# An antibody Fv against an archaeal four-helix bundle

A tyrosine stands out on one helix of our target, an archaeal four-helix bundle protein, offering an aromatic ring and a hydroxyl amid lysines and glutamates. Every structure and binding outcome here is a computer prediction, with no assay behind it.

Target sequence: MVVMSLVNIERGILNFGVYKELFPLVINTYKFLEENKSSINDNFIFQETISNLINILSFLSKGYNKYHSNEKSLLYSYSRDCVSTTQSNLLILSEINKDLSKDKILFFYNQFEEKIKYFNGLIKKIEENKK

Starting antibody: VH: QVQLQQSDAELVKPGASVKISCKASGYYLDFVSIHWVKQKPEQGLEWIGYIYPSYGVIKYNEKFKGKATLTADKSSSTAYMQLNSLTSEDSAVYFCKMFSYSYWGQGTTLTVSS VL: DIVMTQSQKFMSTSLGNRVSVTCKASQNIDDNLAWFQQKPGQSPKTLIYSAFAQKSGVPDRFTGSGSGTDFTLTINNVQSEDLAEYFCQQDFSDVHTFGGGTKLEIK

Here is the predicted structure of the unmutated complex.
Amino acid sequence: MVVMSLVNIERGILNFGVYKELFPLVINTYKFLEENKSSINDNFIFQETISNLINILSFLSKGYNKYHSNEKSLLYSYSRDCVSTTQSNLLILSEINKDLSKDKILFFYNQFEEKIKYFNGLIKKIEENKK
Amino acid sequence: QVQLQQSDAELVKPGASVKISCKASGYYLDFVSIHWVKQKPEQGLEWIGYIYPSYGVIKYNEKFKGKATLTADKSSSTAYMQLNSLTSEDSAVYFCKMFSYSYWGQGTTLTVSS
Amino acid sequence: DIVMTQSQKFMSTSLGNRVSVTCKASQNIDDNLAWFQQKPGQSPKTLIYSAFAQKSGVPDRFTGSGSGTDFTLTINNVQSEDLAEYFCQQDFSDVHTFGGGTKLEIK
């Protein structure tokens, strides 16, 4: 924990607004799923959800480092797709695992829904500024 | 749903200290910073500092070093701000807020009077 | 410290009008700017983050624009409940400075 601090990273991706907003949401959603791992009977959906959570940030990082606007918007769209898949998987996990808190599932779902709108605005801004 | 609940208003004498609490209720706050903000009557907002409880990281606005001390208790999801050597200039409403999720506490009014 | 300037301390308008609140940073802050609404006697409420991203539950008539040093909060179709003070804040640096605020009055 001492090695990792947001204040110790000078610039780069921590100045990327959508990454700053998604990072704690992804981490906290992952933590929620890991704390409830023993209650989740369908390991396949669990692992797919973890993979999509990681890929939200991976596609943001890839797109951030692209030079061409069309490549950026495509990779950010892939990140948004991972958000949508995560939302769907949270609903599935809620229905097939009675011990999962529906209030917490809804909290994360709604936080991700706000981020979908953010992605839409970001991608629109990039497409409008295309060279 | 996430809420930030602050401690009640305080009326104190000059020279005293006060400790204001900010309790987060809700979900998974380990990687979220808590910020403190001062607002004097009919004036703007001043950023005091933040605490990042999961990593033990604290940052102060230089103006408030020595005046404010930020602490947190992860087990109760509560952040604290202690204000020392109070003067009438410290009379204000103090807010806590989360950087992530963008939630604000309801404010704590501090009145320092003789 | 990064200085955030809201040059208009007061603005007055009529219901249904469009108003623009401006905020200028003393250096480039990319999109790292938030807008808050504060009604009398209440805590601030987040309207916009990352210059343009609307917080959930905020009416669509509130929009944010700009990047770098010049930022605008636009309120379309102004309603009576929009009577408030509006603040910008940068989160580009570790020291998160606020603008001085703009009070919106409704005729």

Numbering runs sequentially along each chain. Antibody residues are marked heavy or light, and unmarked residues are the target's. Each variant is made from the best design so far, the parent.

At the start, light CDR-L2 gathers around that tyrosine, Tyr118, while heavy CDR-H1 lies near Asn28 and Lys31.

## Variant 1

Does heavy Val32→Asn + heavy Ser54→Trp + light Ser56→Lys improve recognition of the target?

Prediction: No, recognition worsens.

Light Ser56, in CDR-L2, hydrogen-bonds to Glu114 through its backbone. Lysine might seem a natural partner for glutamate, but it loses that bond and only grazes Glu114 and Asn110. Neither heavy mutation finds a firm contact to compensate.

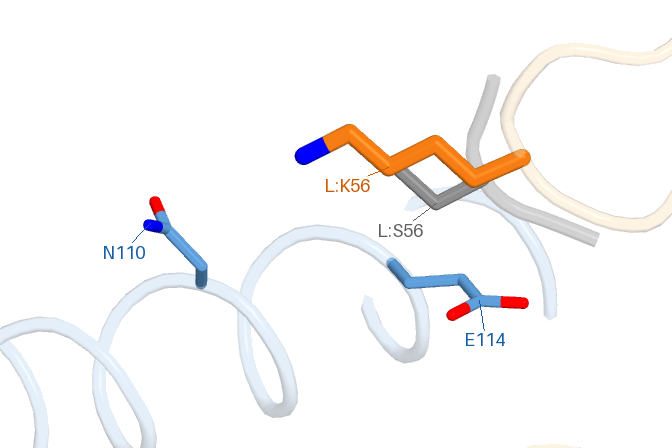
Light Ser56→Lys beside Asn110 and Glu114, with the old side chain gray, the new one orange and target residues blue. The close-ups each come from a single predicted structure, whose polar contacts are dashed; the text follows the consensus of the predictions, so the two can differ.

## Variant 2

Does heavy Val32→Tyr + heavy Phe99→Tyr leave binding better or worse than the parent's?

Prediction: Worse.

Heavy Tyr32 hydrogen-bonds to Asn28, which valine only brushed, while heavy position 99 stays marginal near Lys20. However, heavy Tyr28 loses its bonds to Asn28 and Glu35. The larger ring may gain its contact at a neighbor's expense.

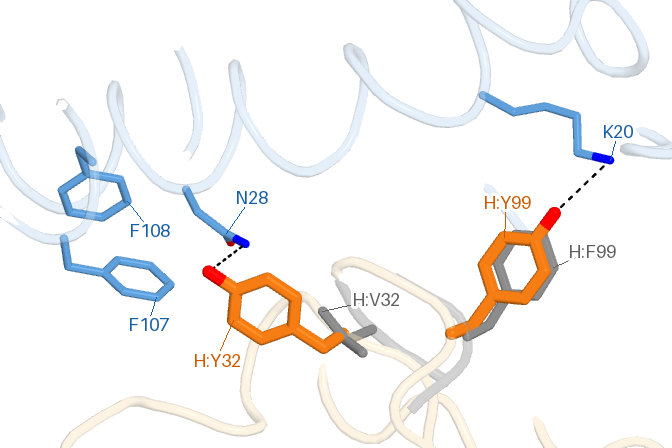
Heavy Val32→Tyr + heavy Phe99→Tyr with Lys20, Asn28, Phe107 and Phe108.

## Variant 3

Does the heavy Tyr28→Asn + heavy Tyr101→Lys + light Asp31→Ala variant show enhanced affinity?

Prediction: No, greatly diminished.

In the parent, heavy Tyr28 nestles among Phe32, Phe108 and their neighbors, heavy Tyr101 rests against Phe107 and Gln111, and light Asp31 pairs with Lys125. Removing two rings and a salt bridge together plausibly costs too much, but the variant cannot be placed reliably, so its contacts are unknown.

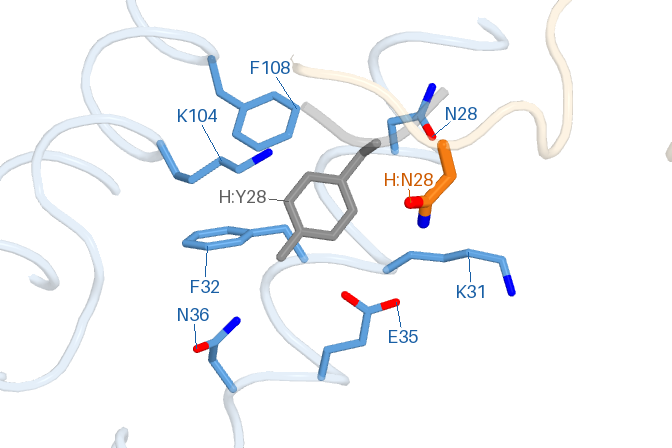
Heavy Tyr28→Asn near Asn28, Lys31, Phe32, Glu35 and Phe108.

## Variant 4

Is recognition improved by heavy Tyr28→Arg + heavy Tyr50→Phe + light Asp94→Ile?

Prediction: No, it worsens.

Heavy Arg28 forms a salt bridge with Glu35 but abandons the tyrosine's broad packing, probably a poor exchange on this partly aromatic patch. Light Ile94 adds a backbone bond to Glu10, and heavy position 50 makes no lasting contact either way.

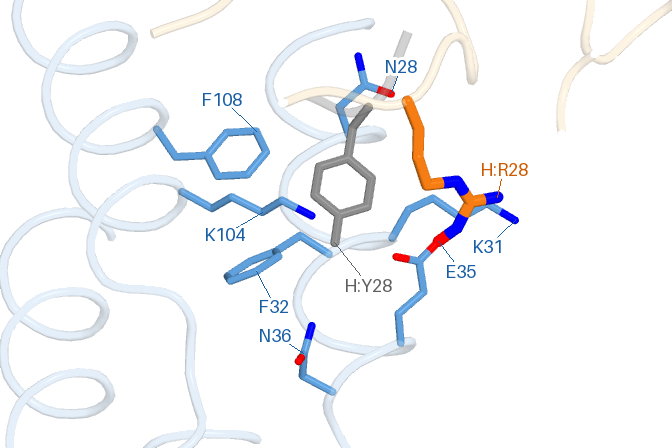
Heavy Tyr28→Arg near Lys31, Phe32, Glu35 and Phe108.

## Variant 5

Is binding better or worse with heavy Tyr101→Phe + heavy Tyr103→Phe?

Prediction: Better.

Both CDR-H3 rings lose their hydroxyls. Heavy Phe101 gives up a hydrogen bond to Asn28 and settles against Leu25 and Gln111, while heavy Phe103 loses a faint touch on Gln111. A nonpolar ring may suit Leu25 better, though neither mutation is tested alone and heavy Tyr28 sheds some contacts. This variant becomes the parent.

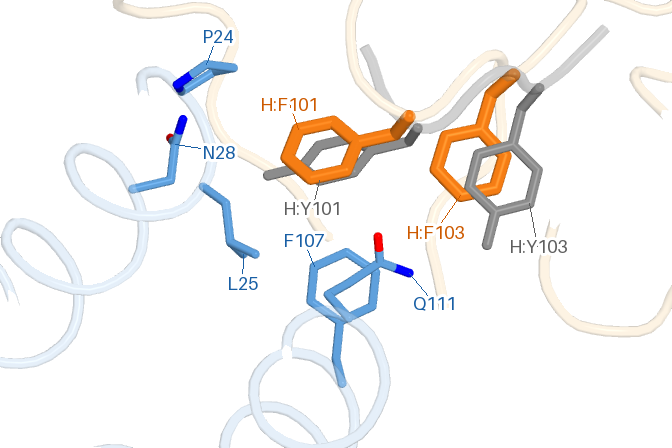
Heavy Tyr101→Phe + heavy Tyr103→Phe with Leu25, Asn28, Phe107 and Gln111.

## Variant 6

Does heavy Tyr55→Arg + light Asn32→His enhance affinity over the parent?

Prediction: No, it is comparable.

Light His32, in CDR-L1, keeps the bond to the Asn15 backbone but drops the one to Lys20. Heavy Arg55 newly reaches Leu14, while light Asp31 loses its salt bridge with Lys125. Gains and losses seem to cancel, and the parent stays.

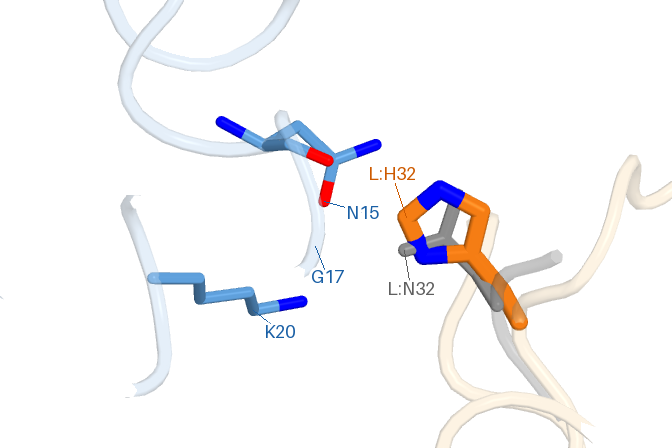
Light Asn32→His beside Asn15, Gly17 and Lys20.

## Variant 7

Does heavy Phe31→Ala + light Lys55→Arg + light Phe92→Tyr confer improved recognition?

Prediction: Yes, recognition improves.

Heavy Ala31 still touches Ile27, lets go of Lys31 and gains a backbone bond to Asn28. Heavy Leu29 now meets Asn28, Phe107 and Phe108, suggesting that the smaller side chain lets CDR-H1 reseat.

Light Arg55 preserves the salt bridge with Glu114, though it lies near the positive Lys115. Light Tyr92 stays against Asn15 and adds backbone hydrogen bonds with Arg11 and Asn15. The credit cannot be divided, and all three mutations carry forward.

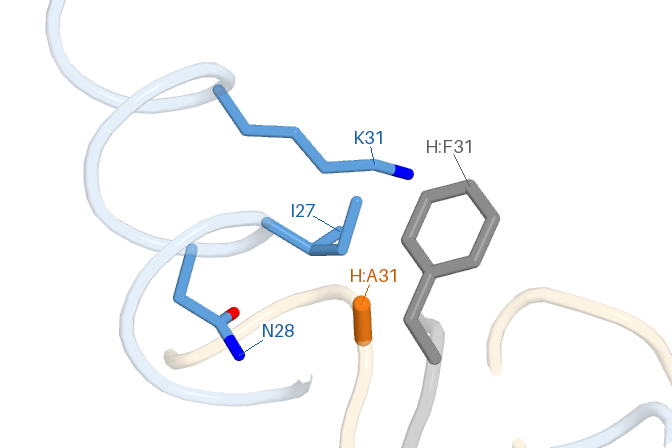
Heavy Phe31→Ala beside Ile27, Asn28 and Lys31.

## Variant 8

With heavy Asp30→Glu + heavy Val57→Tyr + light Ala53→Gly, does the antibody hold the target more or less tightly than the parent does?

Prediction: Less tightly.

Heavy Glu30 keeps aspartate's charge yet loses the salt bridge with Lys31, so length appears to matter. Heavy Tyr57 trades Val2 for Ser5, and light Gly53 lacks the methyl group that rested on Tyr118.

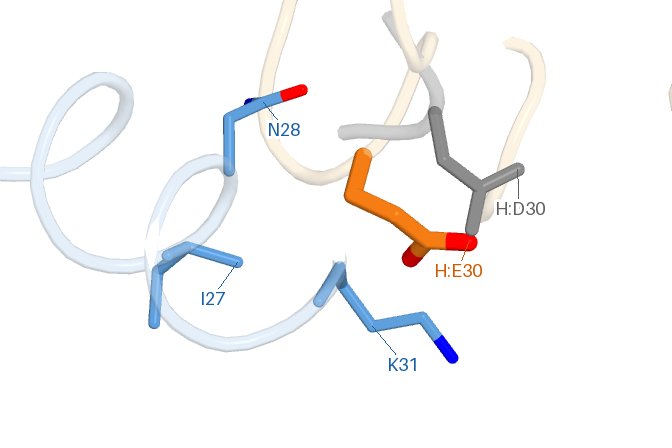
Heavy Asp30→Glu beside Ile27, Asn28 and Lys31.

## Variant 9

Does the heavy Tyr52→Asp + heavy Ser100→Asn variant have higher affinity than the parent?

Prediction: No, much lower.

In the parent, heavy Tyr52 of CDR-H2 covers Met1 and Val2 and hydrogen-bonds to their backbone. Aspartate replaces all this with a bond to Ser5. Heavy Asn100 stays on Pro24 and adds a bond to the Lys20 backbone, so uncovering the hydrophobic N-terminus seems the likelier cost.

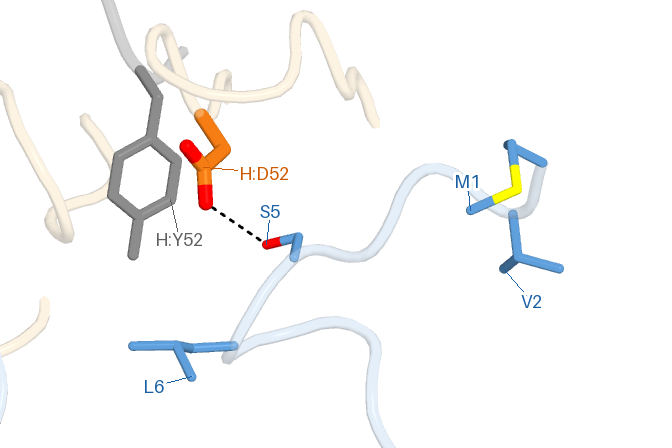
Heavy Tyr52→Asp near Met1, Val2, Ser5 and Leu6.

## Variant 10

Does heavy Ser33→Glu + heavy Val57→Tyr + heavy Phe103→Tyr improve recognition?

Prediction: No, recognition declines.

Heavy Glu33 gains a bond to the Met1 backbone, and heavy Tyr103 bonds to Gln111. But heavy Phe103 had come to rest on Phe107, and that contact goes. Heavy Tyr57 again leaves Val2 for Ser5, and heavy Leu29 loses its packing. The new bonds apparently cannot repay the nonpolar losses.

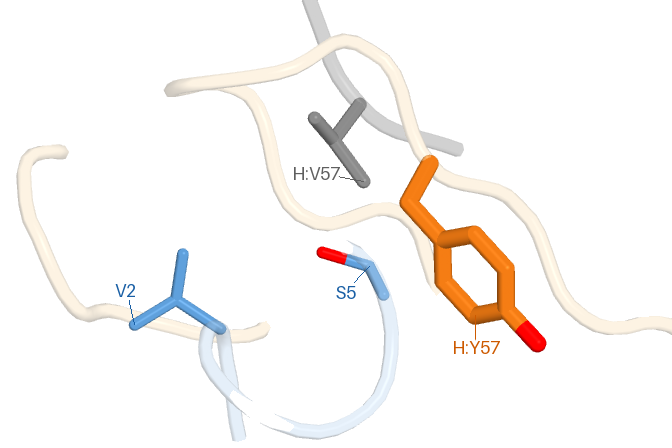
Heavy Val57→Tyr beside Val2 and Ser5.

## Variant 11

Does heavy Ala31→His + heavy Tyr52→Met leave binding better or worse?

Prediction: Worse.

Heavy His31 touches Ile27 and Lys31, as phenylalanine did, and loses the backbone bond to Asn28. Heavy Met52 still covers Met1 and Val2 but has no hydroxyl to offer their backbone. Packing alone may be insufficient at either position.

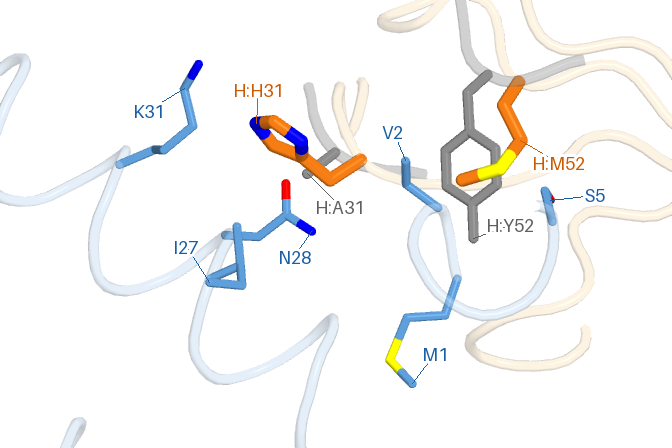
Heavy Ala31→His + heavy Tyr52→Met with Met1, Val2, Ile27, Asn28 and Lys31.

## Variant 12

Is affinity enhanced by heavy Phe101→Asp + heavy Phe103→Tyr + light Arg55→Lys?

Prediction: No, it is sharply diminished.

Heavy positions 101 and 103 both bond to Gln111, giving up their packing against Phe107 and, for heavy 101, Leu25. The antibody shifts on the target. Light Lys55 retains the Glu114 salt bridge, which points to the charge in a hydrophobic patch as the likelier problem.

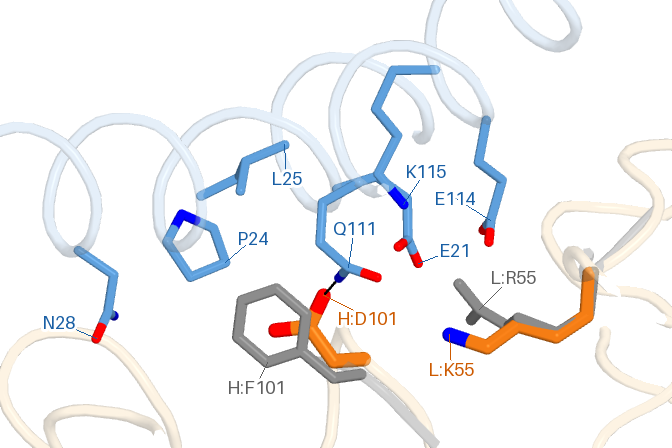
Heavy Phe101→Asp + light Arg55→Lys with Leu25, Gln111, Glu114 and Lys115.

## Variant 13

Does light Ala53→Leu + light Tyr92→Met confer better recognition?

Prediction: No, it is far worse.

Light Leu53 reaches Lys117 as well as Tyr118, but light Met92 loses the bonds with Arg11 and Asn15 and scarcely meets Asn15 at all. The pose moves, perhaps through added bulk in CDR-L2, a loosened CDR-L3, or both.

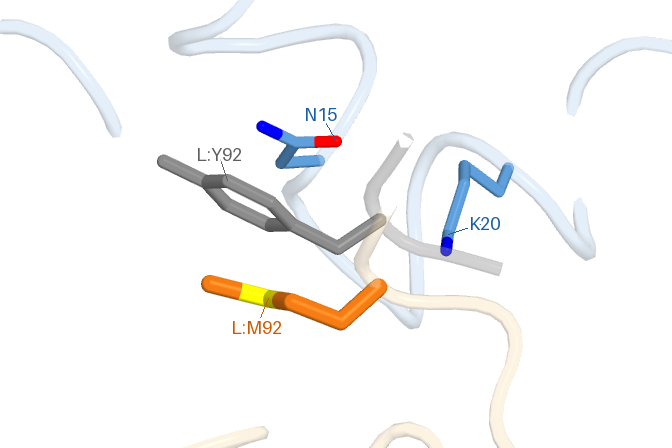
Light Tyr92→Met near Asn15 and Lys20.

## Variant 14

Does the heavy Val57→Thr + light Ala53→Phe variant bind better or worse than the parent?

Prediction: Worse.

Heavy Thr57 moves from Val2 to Met4. Light Phe53 spreads over Glu114, Lys117 and Tyr118, yet the antibody shifts and heavy Leu29 leaves Asn28 and Phe107. Extra bulk beside Tyr118 may disturb the fit farther away.

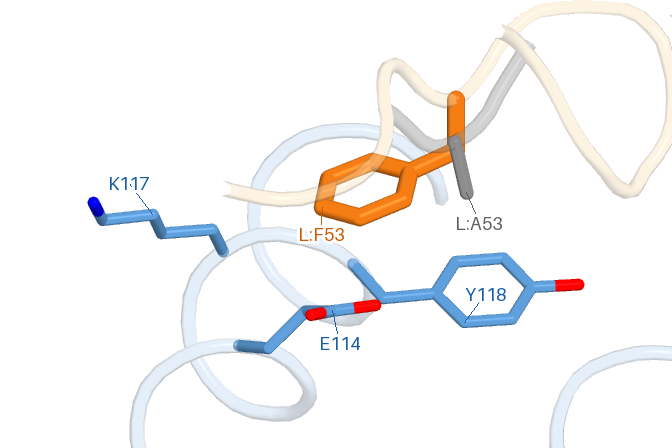
Light Ala53→Phe beside Glu114, Lys117 and Tyr118.

## Variant 15

Does the heavy Tyr55→Asn + heavy Ser100→Thr + light Tyr49→Glu variant show enhanced affinity?

Prediction: No, greatly diminished.

Light Tyr49, a framework residue, lies against Glu21, Glu114 and Tyr118 and hydrogen-bonds to Glu114 and Lys115. Glutamate forfeits these contacts and puts a negative charge beside Glu21, a likely repulsion. Heavy Asn55 loses tyrosine's contact with Val2, heavy Thr100 adds Glu21 to its Pro24 contact, and the pose changes.

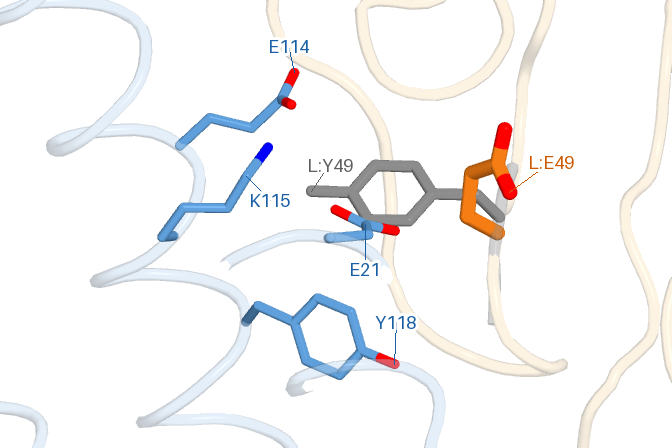
Light Tyr49→Glu among Glu21, Glu114, Lys115 and Tyr118.

## Variant 16

Is recognition improved by light Tyr49→Trp + light Ser50→Gln?

Prediction: No, it worsens.

Light Trp49 packs broadly against Val18, Glu21, Lys115 and Tyr118 but loses tyrosine's hydrogen bonds. Light Gln50 touches Gly17 and Tyr118 without serine's bond to Tyr118. The antibody shifts, suggesting that larger side chains cannot stand in for these hydroxyls.

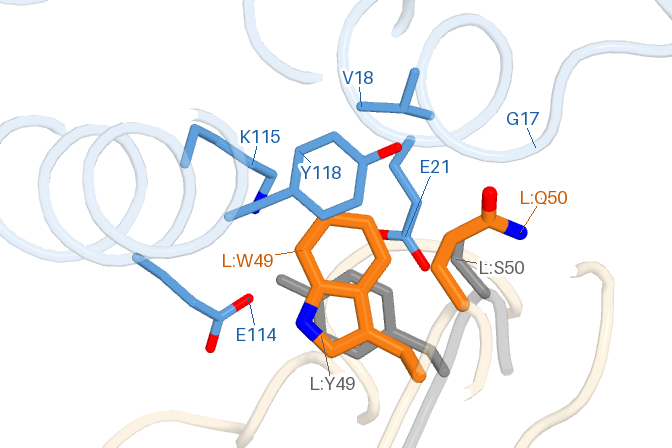
Light Tyr49→Trp + light Ser50→Gln with Val18, Glu21, Glu114, Lys115 and Tyr118.

## What this target wants

The best design is variant 7, carrying heavy Phe31→Ala + heavy Tyr101→Phe + heavy Tyr103→Phe + light Lys55→Arg + light Phe92→Tyr. It is predicted to bind far better than the starting antibody, with a confidently modelled interface.

Final antibody: VH: QVQLQQSDAELVKPGASVKISCKASGYYLDAVSIHWVKQKPEQGLEWIGYIYPSYGVIKYNEKFKGKATLTADKSSSTAYMQLNSLTSEDSAVYFCKMFSFSFWGQGTTLTVSS VL: DIVMTQSQKFMSTSLGNRVSVTCKASQNIDDNLAWFQQKPGQSPKTLIYSAFAQRSGVPDRFTGSGSGTDFTLTINNVQSEDLAEYFCQQDYSDVHTFGGGTKLEIK

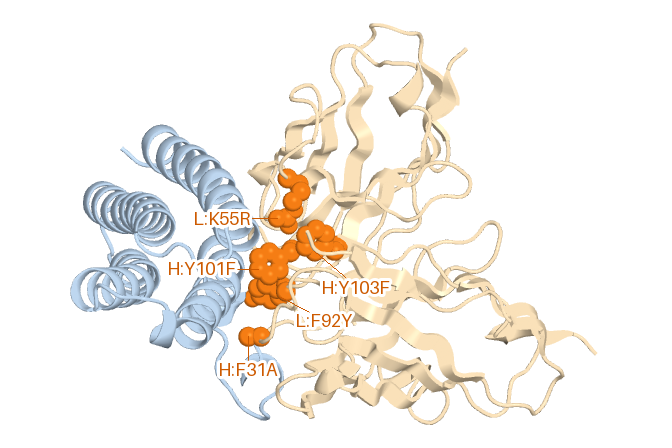
The final complex, with the target pale blue, the antibody pale orange and side chains that differ from the start as orange spheres.

Because the mutations came in groups, these preferences are inferences. On the heavy chain, the predictions favor nonpolar cover for Leu25, Phe107 and Phe108, supplied by heavy Leu29, Phe101 and Phe103. They favor a small residue at heavy 31, aspartate at heavy 30 for Lys31, and heavy Tyr52 and Val57 at the target's N-terminus.

On the light chain, they favor surrounding Tyr118 with the hydroxyls of light Tyr49 and Ser50, the methyl of light Ala53 and the ring of light Phe52, which was never varied. Light Arg55 and Ser56 hold Glu114, while light Asp91 pairs with Lys20 and light Tyr92 meets Arg11 and Asn15.

The predictions disfavor charge at heavy 101, an acid beside Glu21, extra bulk around Tyr118, and new polar bonds bought at the cost of hydrophobic packing.